# Substitutions in a minibinder against a RelE/ParE family toxin

The binder covered a largely helical face of the target, together with a strand near its N-terminus, where hydrophobic side chains lay among charged and polar ones. The target was a RelE/ParE family toxin of a type II toxin-antitoxin system from Candidatus Amesbacteria, and the binder was a helical protein of 83 residues.

Target sequence: MWQTDFYTSTSGKSPVIEFIRDLQKIEKAKITNCIDLLTNHGPNLHEPHSKKLSGYKNLFELRTSGNSPIRLIYYQVGQKYIILHGFIKKTNKTPRKEIQTALNRIS

Starting binder sequence: MNLKTVRGMAEIFLPDDEGLQDEAVSIAKSVYEKAKKKKGLNEKEESKFLYRVKLILKAAFLALDDPKEIVKAFKKEAEKLAQ

Predicted structure:
């Protein structure tokens, strides 16, 4: 079992938690189920639930389906995962601005 | 003990009531401390135990609409882990 945490700013707040808490119940269920799959399977989690982001070291994306598909960008640090950023999917390709937001939270 | 992950789930599942969030975290802490005293949990077992506690909270959230009933059901089921 892997450890999976949410990014926390210096103020102690997590923008990812704020994003998820505002989702409708069905979307909360879907995305928290994907987080559970990541916790249990780690690097064995593949499409359709997870995808490695090409061109970035140790950067991945959790994915839900449906009418309001959710994406969570996460990073592997040793034997744990940190969920960095969440957004609602609007295009097939992950926008560079969403990746940049996640990258800014690594360091 | 890392209760931040439990607090994160409490914020997700009980978004509009900080008092209920605090209660859920307190329940998780109490249940874990009781289980650790009785069973002698190490660090790896702590993480697995708290993961199970979070799954119970999620199950209560999925089953119920009233935040007070969610916390009540959560407490009842989580306390079984310490038995």
């Amino acid at each position: 079992m892997w450890q999976t945490d949410f990014y926390t700013s210096t103020s102690g707040k997590s923008p990812v938690i704020e994003f998820i808490r505002d989702l409708q119940k069905i979307e909360k269920a879907k995305i928290t189920n994907c987080i559970d799959l990541l916790t249990n399977h780690g690097p064995n989690l593949h499409e359709p639930h997870s995808k490695k982001l090409s061109g970035y070291k140790n950067l991945f994306e959790l994915r839900t389906s449906g009418n309001s598909p959710i994406r969570l960008i996460y990073y592997q640090v040793g034997q744990k995962y940190i969920i960095l950023h969440g957004f609602i999917k609007k295009t097939n390709k992950t926008p560079r601005k969403e990746i940049q937001t996640a990258l800014n939270r690594i360091s | 003990m890392n209760l931040k992950t439990v607090r994160g789930m409490a914020e997700i599942f009980l978004p509009d009531d900080e008092g209920l969030q605090d209660e859920a975290v307190s329940i998780a802490k109490s249940v874990y401390e009781k289980a650790k005293k009785k069973k002698g949990l190490n660090e790896k077992e702590e993480s697995k135990f708290l993961y199970r506690v979070k799954l119970i909270l999620k199950a209560a959230f999925l089953a119920l609409d009233d935040p007070k009933e969610i916390v009540k059901a959560f407490k009842k089921e989580a306390e079984k882990l310490a038995q």

All structures and outcomes were computed rather than measured, and may not reflect real binding. Each variant was compared with its parent, the best design up to that point.

## I12->A/Y51->M

The predicted interaction between the target and the I12->A/Y51->M variant suffered greatly. Binder I12 had rested against target F6, I20 and K28, while binder Y51 had covered target M1, D36 and T39 and hydrogen-bonded to N40. The variant could not be placed reliably, and the loss could not be assigned to either substitution.

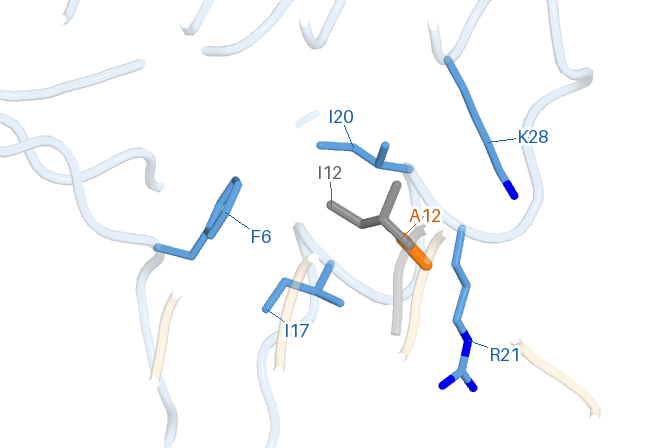
I12->A overlaid on the parent pose, with the old side chain gray, the new one orange, and target F6, I20 and K28 among the residues in blue. Dashes in these pictures mark polar contacts in a single prediction; the description keeps to bonds found in a majority of the models.

## Y51->D

The computed effect of Y51->D on binding was strongly negative. No dependable pose emerged. Aspartate removed the ring that had covered target M1, D36 and T39, and probably brought a repelling charge near D36.

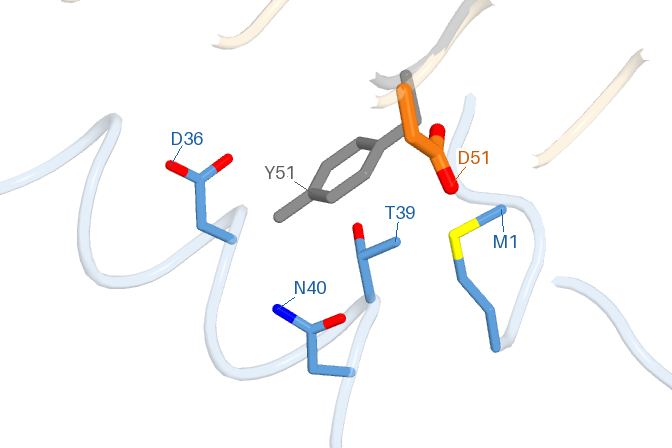
Y51->D overlaid on the parent pose, with target M1, D36, T39 and N40.

## M9->Y

Binding was modelled for M9->Y, which helped. Tyrosine kept methionine's contact with target F6 and added a hydrogen bond to target D36, although binder Y51 lost its bond to target N40. A ring with a polar tip plausibly suited a site between aromatic and acidic residues. This variant became the parent.

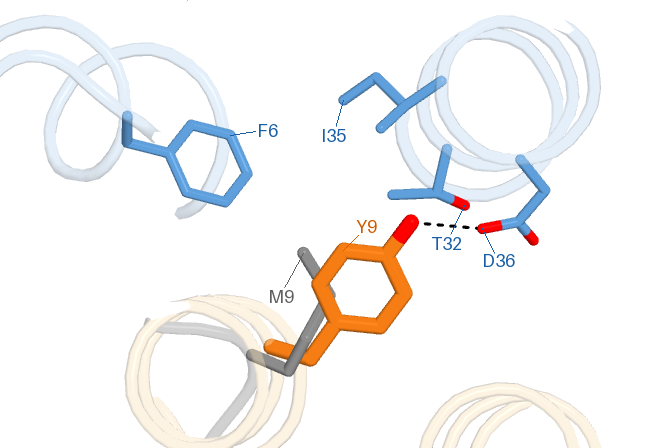
M9->Y with target F6, T32, I35 and D36.

## Y9->N/L55->D

The Y9->N/L55->D variant was predicted to bind about as well as its parent. Asparagine gave up the contacts with target F6 and D36, and binder D55 put a like charge beside D36, where leucine had packed. A new salt bridge from binder K54 to target D36 may have compensated. The parent was retained.

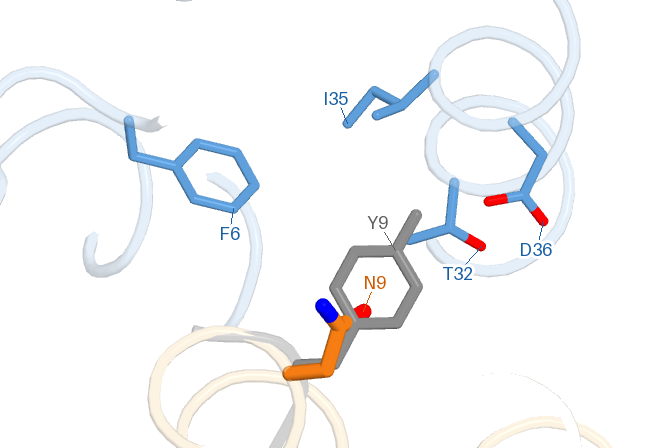
Y9->N with target F6, T32, I35 and D36.

## V25->E

Adding V25->E was expected to leave binding much the same. Neither side chain at this position in the binder's second helix made lasting contact with the target, and the substitution was not kept.

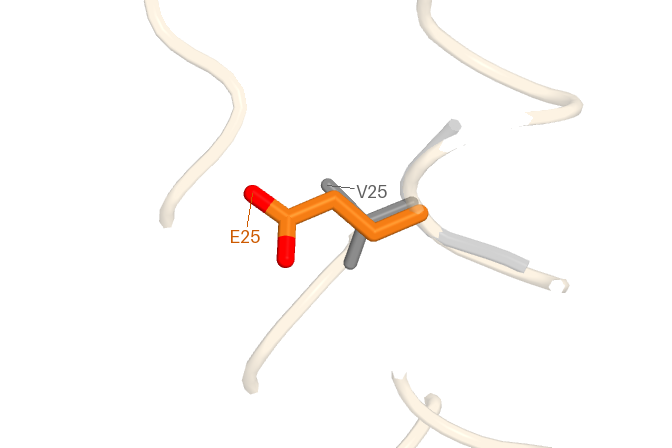
V25->E, with no target residue near enough to draw.

## F61->V

The modelled interaction with the F61->V variant suffered severely. Valine preserved the backbone hydrogen bond to target K25 but lost the ring's packing against K25 and K28, and binder L62 lost its own bond to K25. Valine was probably too short to cover the hydrocarbon stems of these lysines.

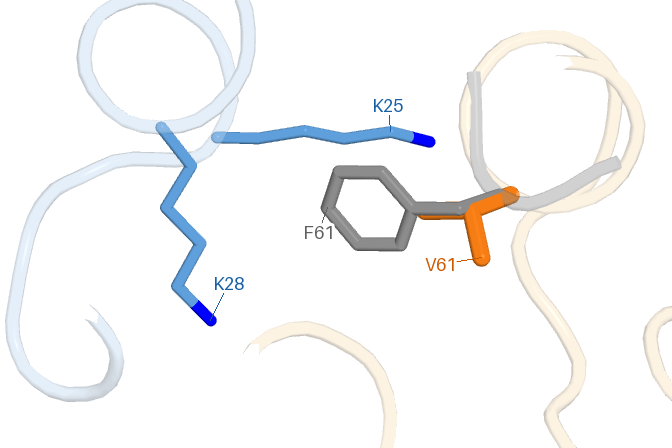
F61->V with target K25 and K28.

## K48->E

The predicted effect of K48->E on binding was neutral, and the parent stood. Both side chains lay against target M1, suggesting that this contact depended little on charge.

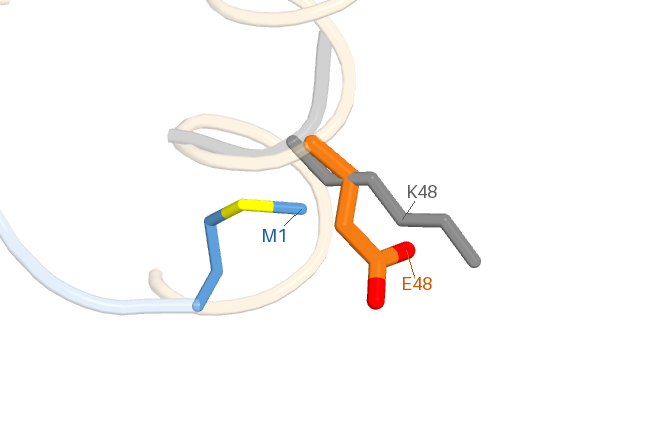
K48->E with target M1.

## F13->T

Binding was computed for F13->T, which hurt. Phenylalanine had leaned on target T32, whereas threonine, presumably too short, found no stable partner. Contacts around target D36 also rearranged, and binder L62 lost its backbone bond to target K25.

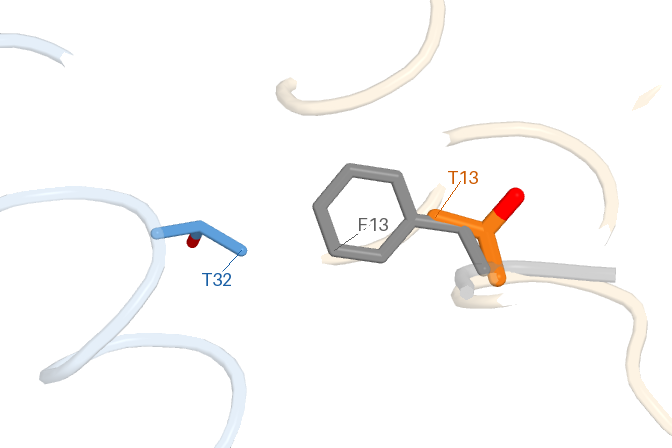
F13->T with target T32.

## P15->W

The P15->W variant was modelled as a roughly equivalent binder and was not adopted. Tryptophan retained the backbone hydrogen bond to target R21 but not proline's packing against it. New contacts from binder Y9 to target T32 and from binder E11 to target R21 may have offset this.

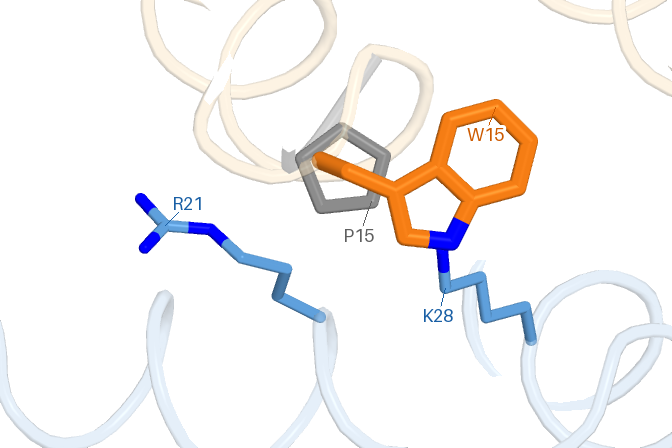
P15->W with target R21 and K28.

## I12->Y/L62->E

Adding I12->Y/L62->E was expected to make binding far weaker. The complex had no reliable arrangement. Tyrosine may have crowded isoleucine's site between target I20 and K28, or glutamate may have been a poor replacement for leucine against target A29, but the two effects were not separated.

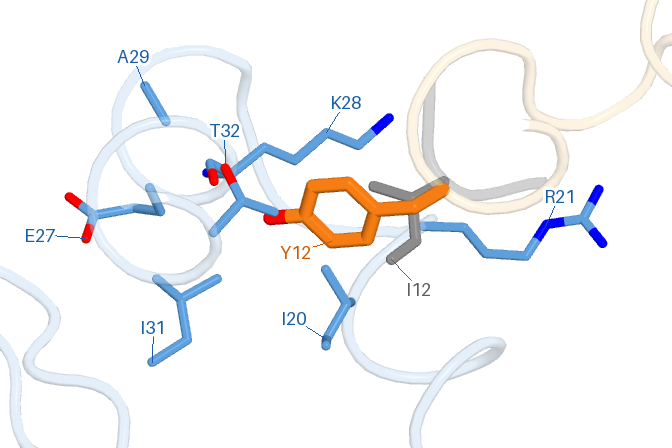
I12->Y overlaid on the parent pose, with target residues including I20, K28 and A29.

## E11->Y/P15->D

The computed interaction with the E11->Y/P15->D variant suffered. Tyrosine maintained the contact with target I17 and gained a backbone bond to R21, but aspartate only grazed R21, which proline had both packed against and bonded. Binder Y9 also left target F6 to pack against T32 and D36. Either substitution could have been responsible.

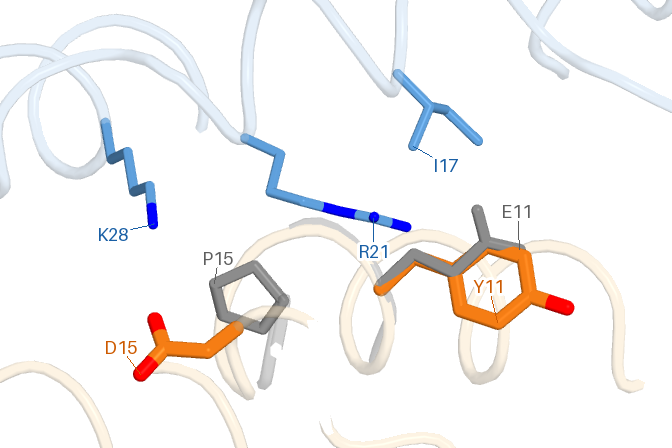
E11->Y/P15->D with target I17, R21 and K28.

## F13->Q

The modelled effect of F13->Q on binding was sharply negative. As with threonine, the contact with target T32 disappeared, along with the bond from binder L62 to target K25. The position therefore seemed to need hydrophobic bulk, although the contacts did not explain why glutamine fared worse.

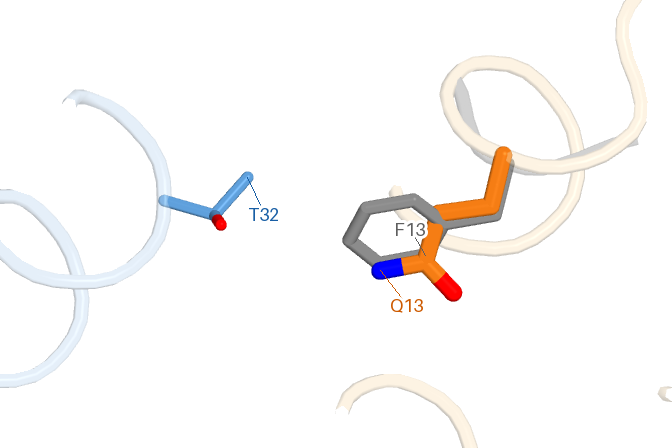
F13->Q with target T32.

## K4->H/Y9->I

Binding was modelled for K4->H/Y9->I, which hurt considerably. Lysine had only brushed target T8, whereas histidine hydrogen-bonded to target T4 and T39. Isoleucine met target T32 in place of F6 and D36. The binder shifted, breaking the packing of its E11, F13 and P15 against target I17, T32 and R21, respectively, which probably outweighed the new bonds.

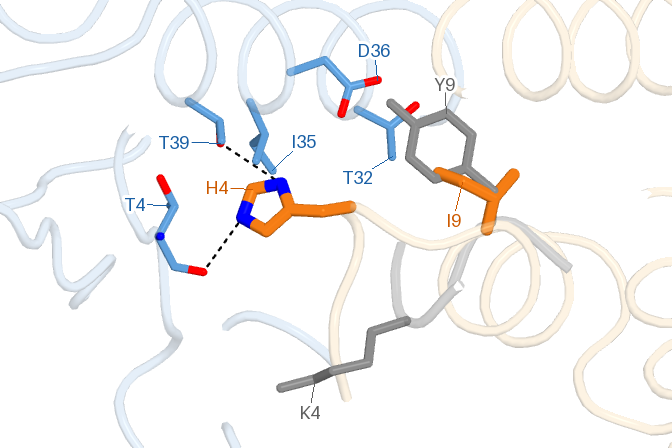
K4->H/Y9->I with target T4, T32, D36 and T39, the parent overlaid on the new pose.

## Y9->F

The Y9->F variant was predicted to be a much weaker binder than its parent. The ring still touched target F6, but without the hydroxyl it could not bond to target D36. Given the results with methionine, isoleucine and asparagine, a polar group seemed more useful here than packing alone, though asparagine had been tolerated without that bond.

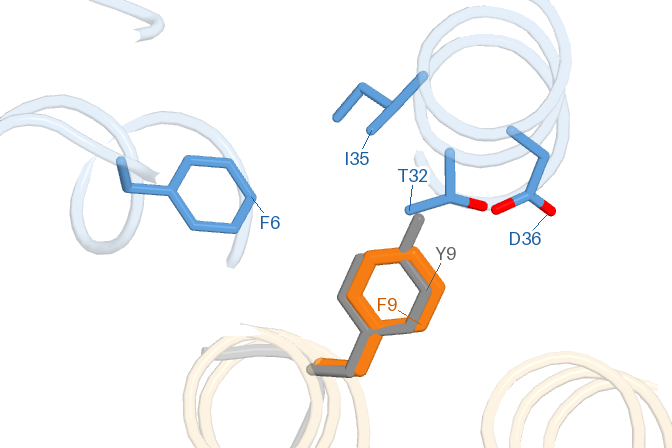
Y9->F with target F6, T32, I35 and D36.

## D65->E

Adding D65->E was expected to make little difference to binding, and it was not kept. Either acid formed a salt bridge with target K25, so the binder loop apparently accommodated the extra length.

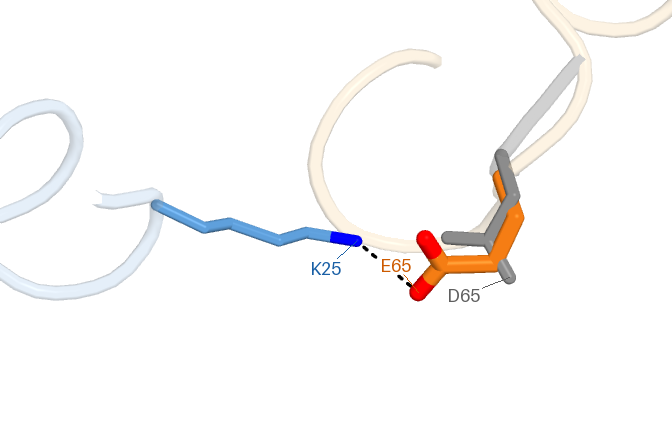
D65->E with target K25.

## T5->H/Y9->N

The predicted interaction with the T5->H/Y9->N variant was essentially unaffected. Asparagine again lost target F6 and D36, while histidine hydrogen-bonded to target D5, which threonine had scarcely reached. That bond and a salt bridge from binder K54 to target D36 may have balanced the loss. The parent remained.

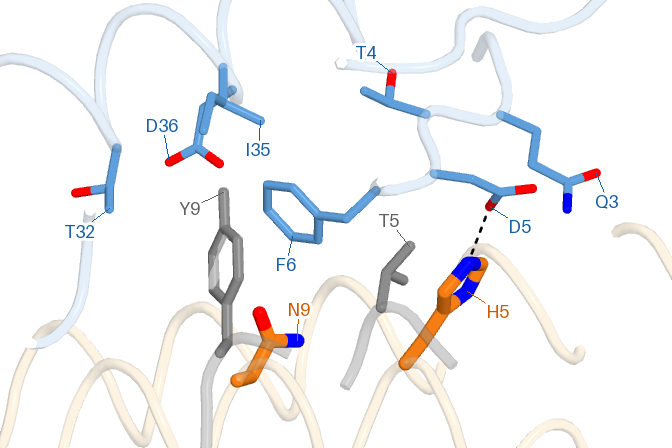
T5->H/Y9->N with target residues including D5, F6 and D36.

## Y51->F/K54->Y

The computed effect of Y51->F/K54->Y on binding was positive. Phenylalanine preserved the packing against target M1, D36 and T39. Binder Y54, replacing a lysine with no lasting contact, lay against target D36 and hydrogen-bonded to it, while binder Y9 lost its bond there. Binder K58 also gained target T32, and binder M1 formed a backbone bond to target Q3. The new tyrosine plausibly contributed, but neither substitution was tested alone. Both were carried forward.

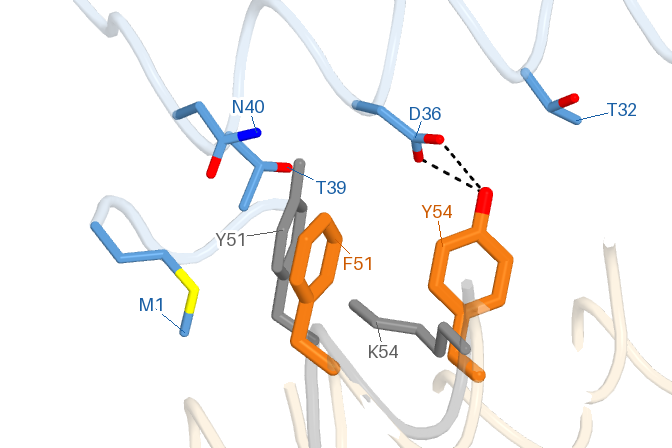
Y51->F/K54->Y with target M1, T32, D36, T39 and N40.

## E11->Q/I12->L

Binding was modelled for E11->Q/I12->L, which hurt badly. Glutamine largely withdrew from target I17, and leucine packed against target F6 instead of K28, although the backbone bond to K28 survived. Binder M1, Y9 and P15 lost contacts with target Q3, F6 and R21, respectively. Together, these conservative substitutions apparently unsettled the binder's first helix.

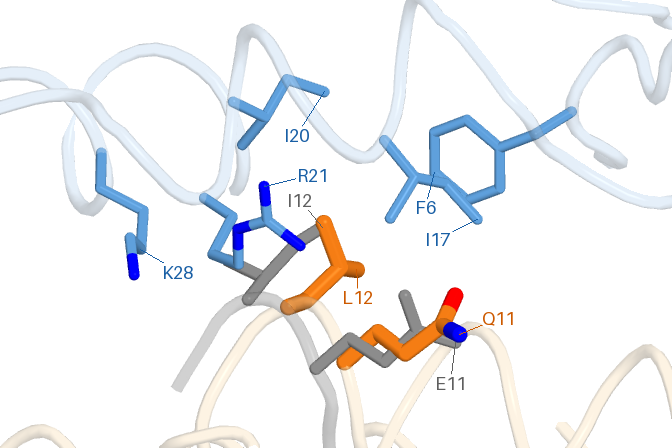
E11->Q/I12->L with target F6, I17, I20, R21 and K28.

## The M9->Y/Y51->F/K54->Y design

The best design carried M9->Y/Y51->F/K54->Y. It had a confidently modelled interface and was predicted to bind far better than the starting binder.

Final binder sequence: MNLKTVRGYAEIFLPDDEGLQDEAVSIAKSVYEKAKKKKGLNEKEESKFLFRVYLILKAAFLALDDPKEIVKAFKKEAEKLAQ

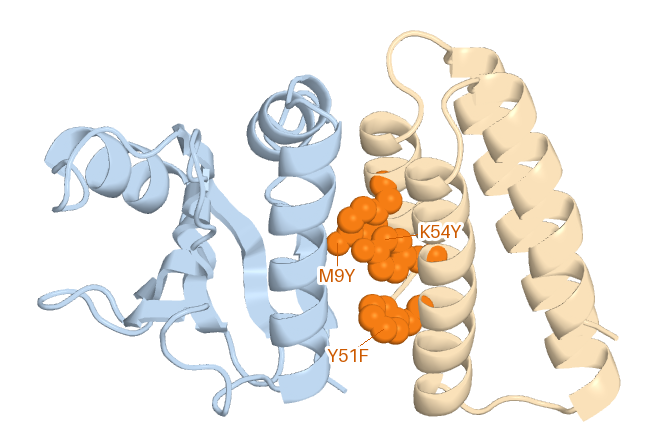
The final complex, with the target pale blue, the binder pale orange and the M9->Y/Y51->F/K54->Y side chains as orange spheres.

The predictions favored surrounding target D36 with aromatic packing and hydrogen-bond donors, supplied by binder F51 and Y54, with K58 providing a salt bridge. At binder position 9, beside target F6, they preferred tyrosine to purely hydrophobic residues. They also favored large hydrophobic rings at binder positions 13 and 61, against target T32 and the K25/K28 pair, and probably isoleucine at position 12, although it was only changed in pairs. Target K25 was held by binder backbone bonds and either acid at position 65.

Binder positions 25 and 48 tolerated glutamate. The changes to avoid, by these predictions, were aspartate at position 51, small or polar replacements for the rings at 13 and 61, and substitutions that displaced the binder's first helix from its contacts.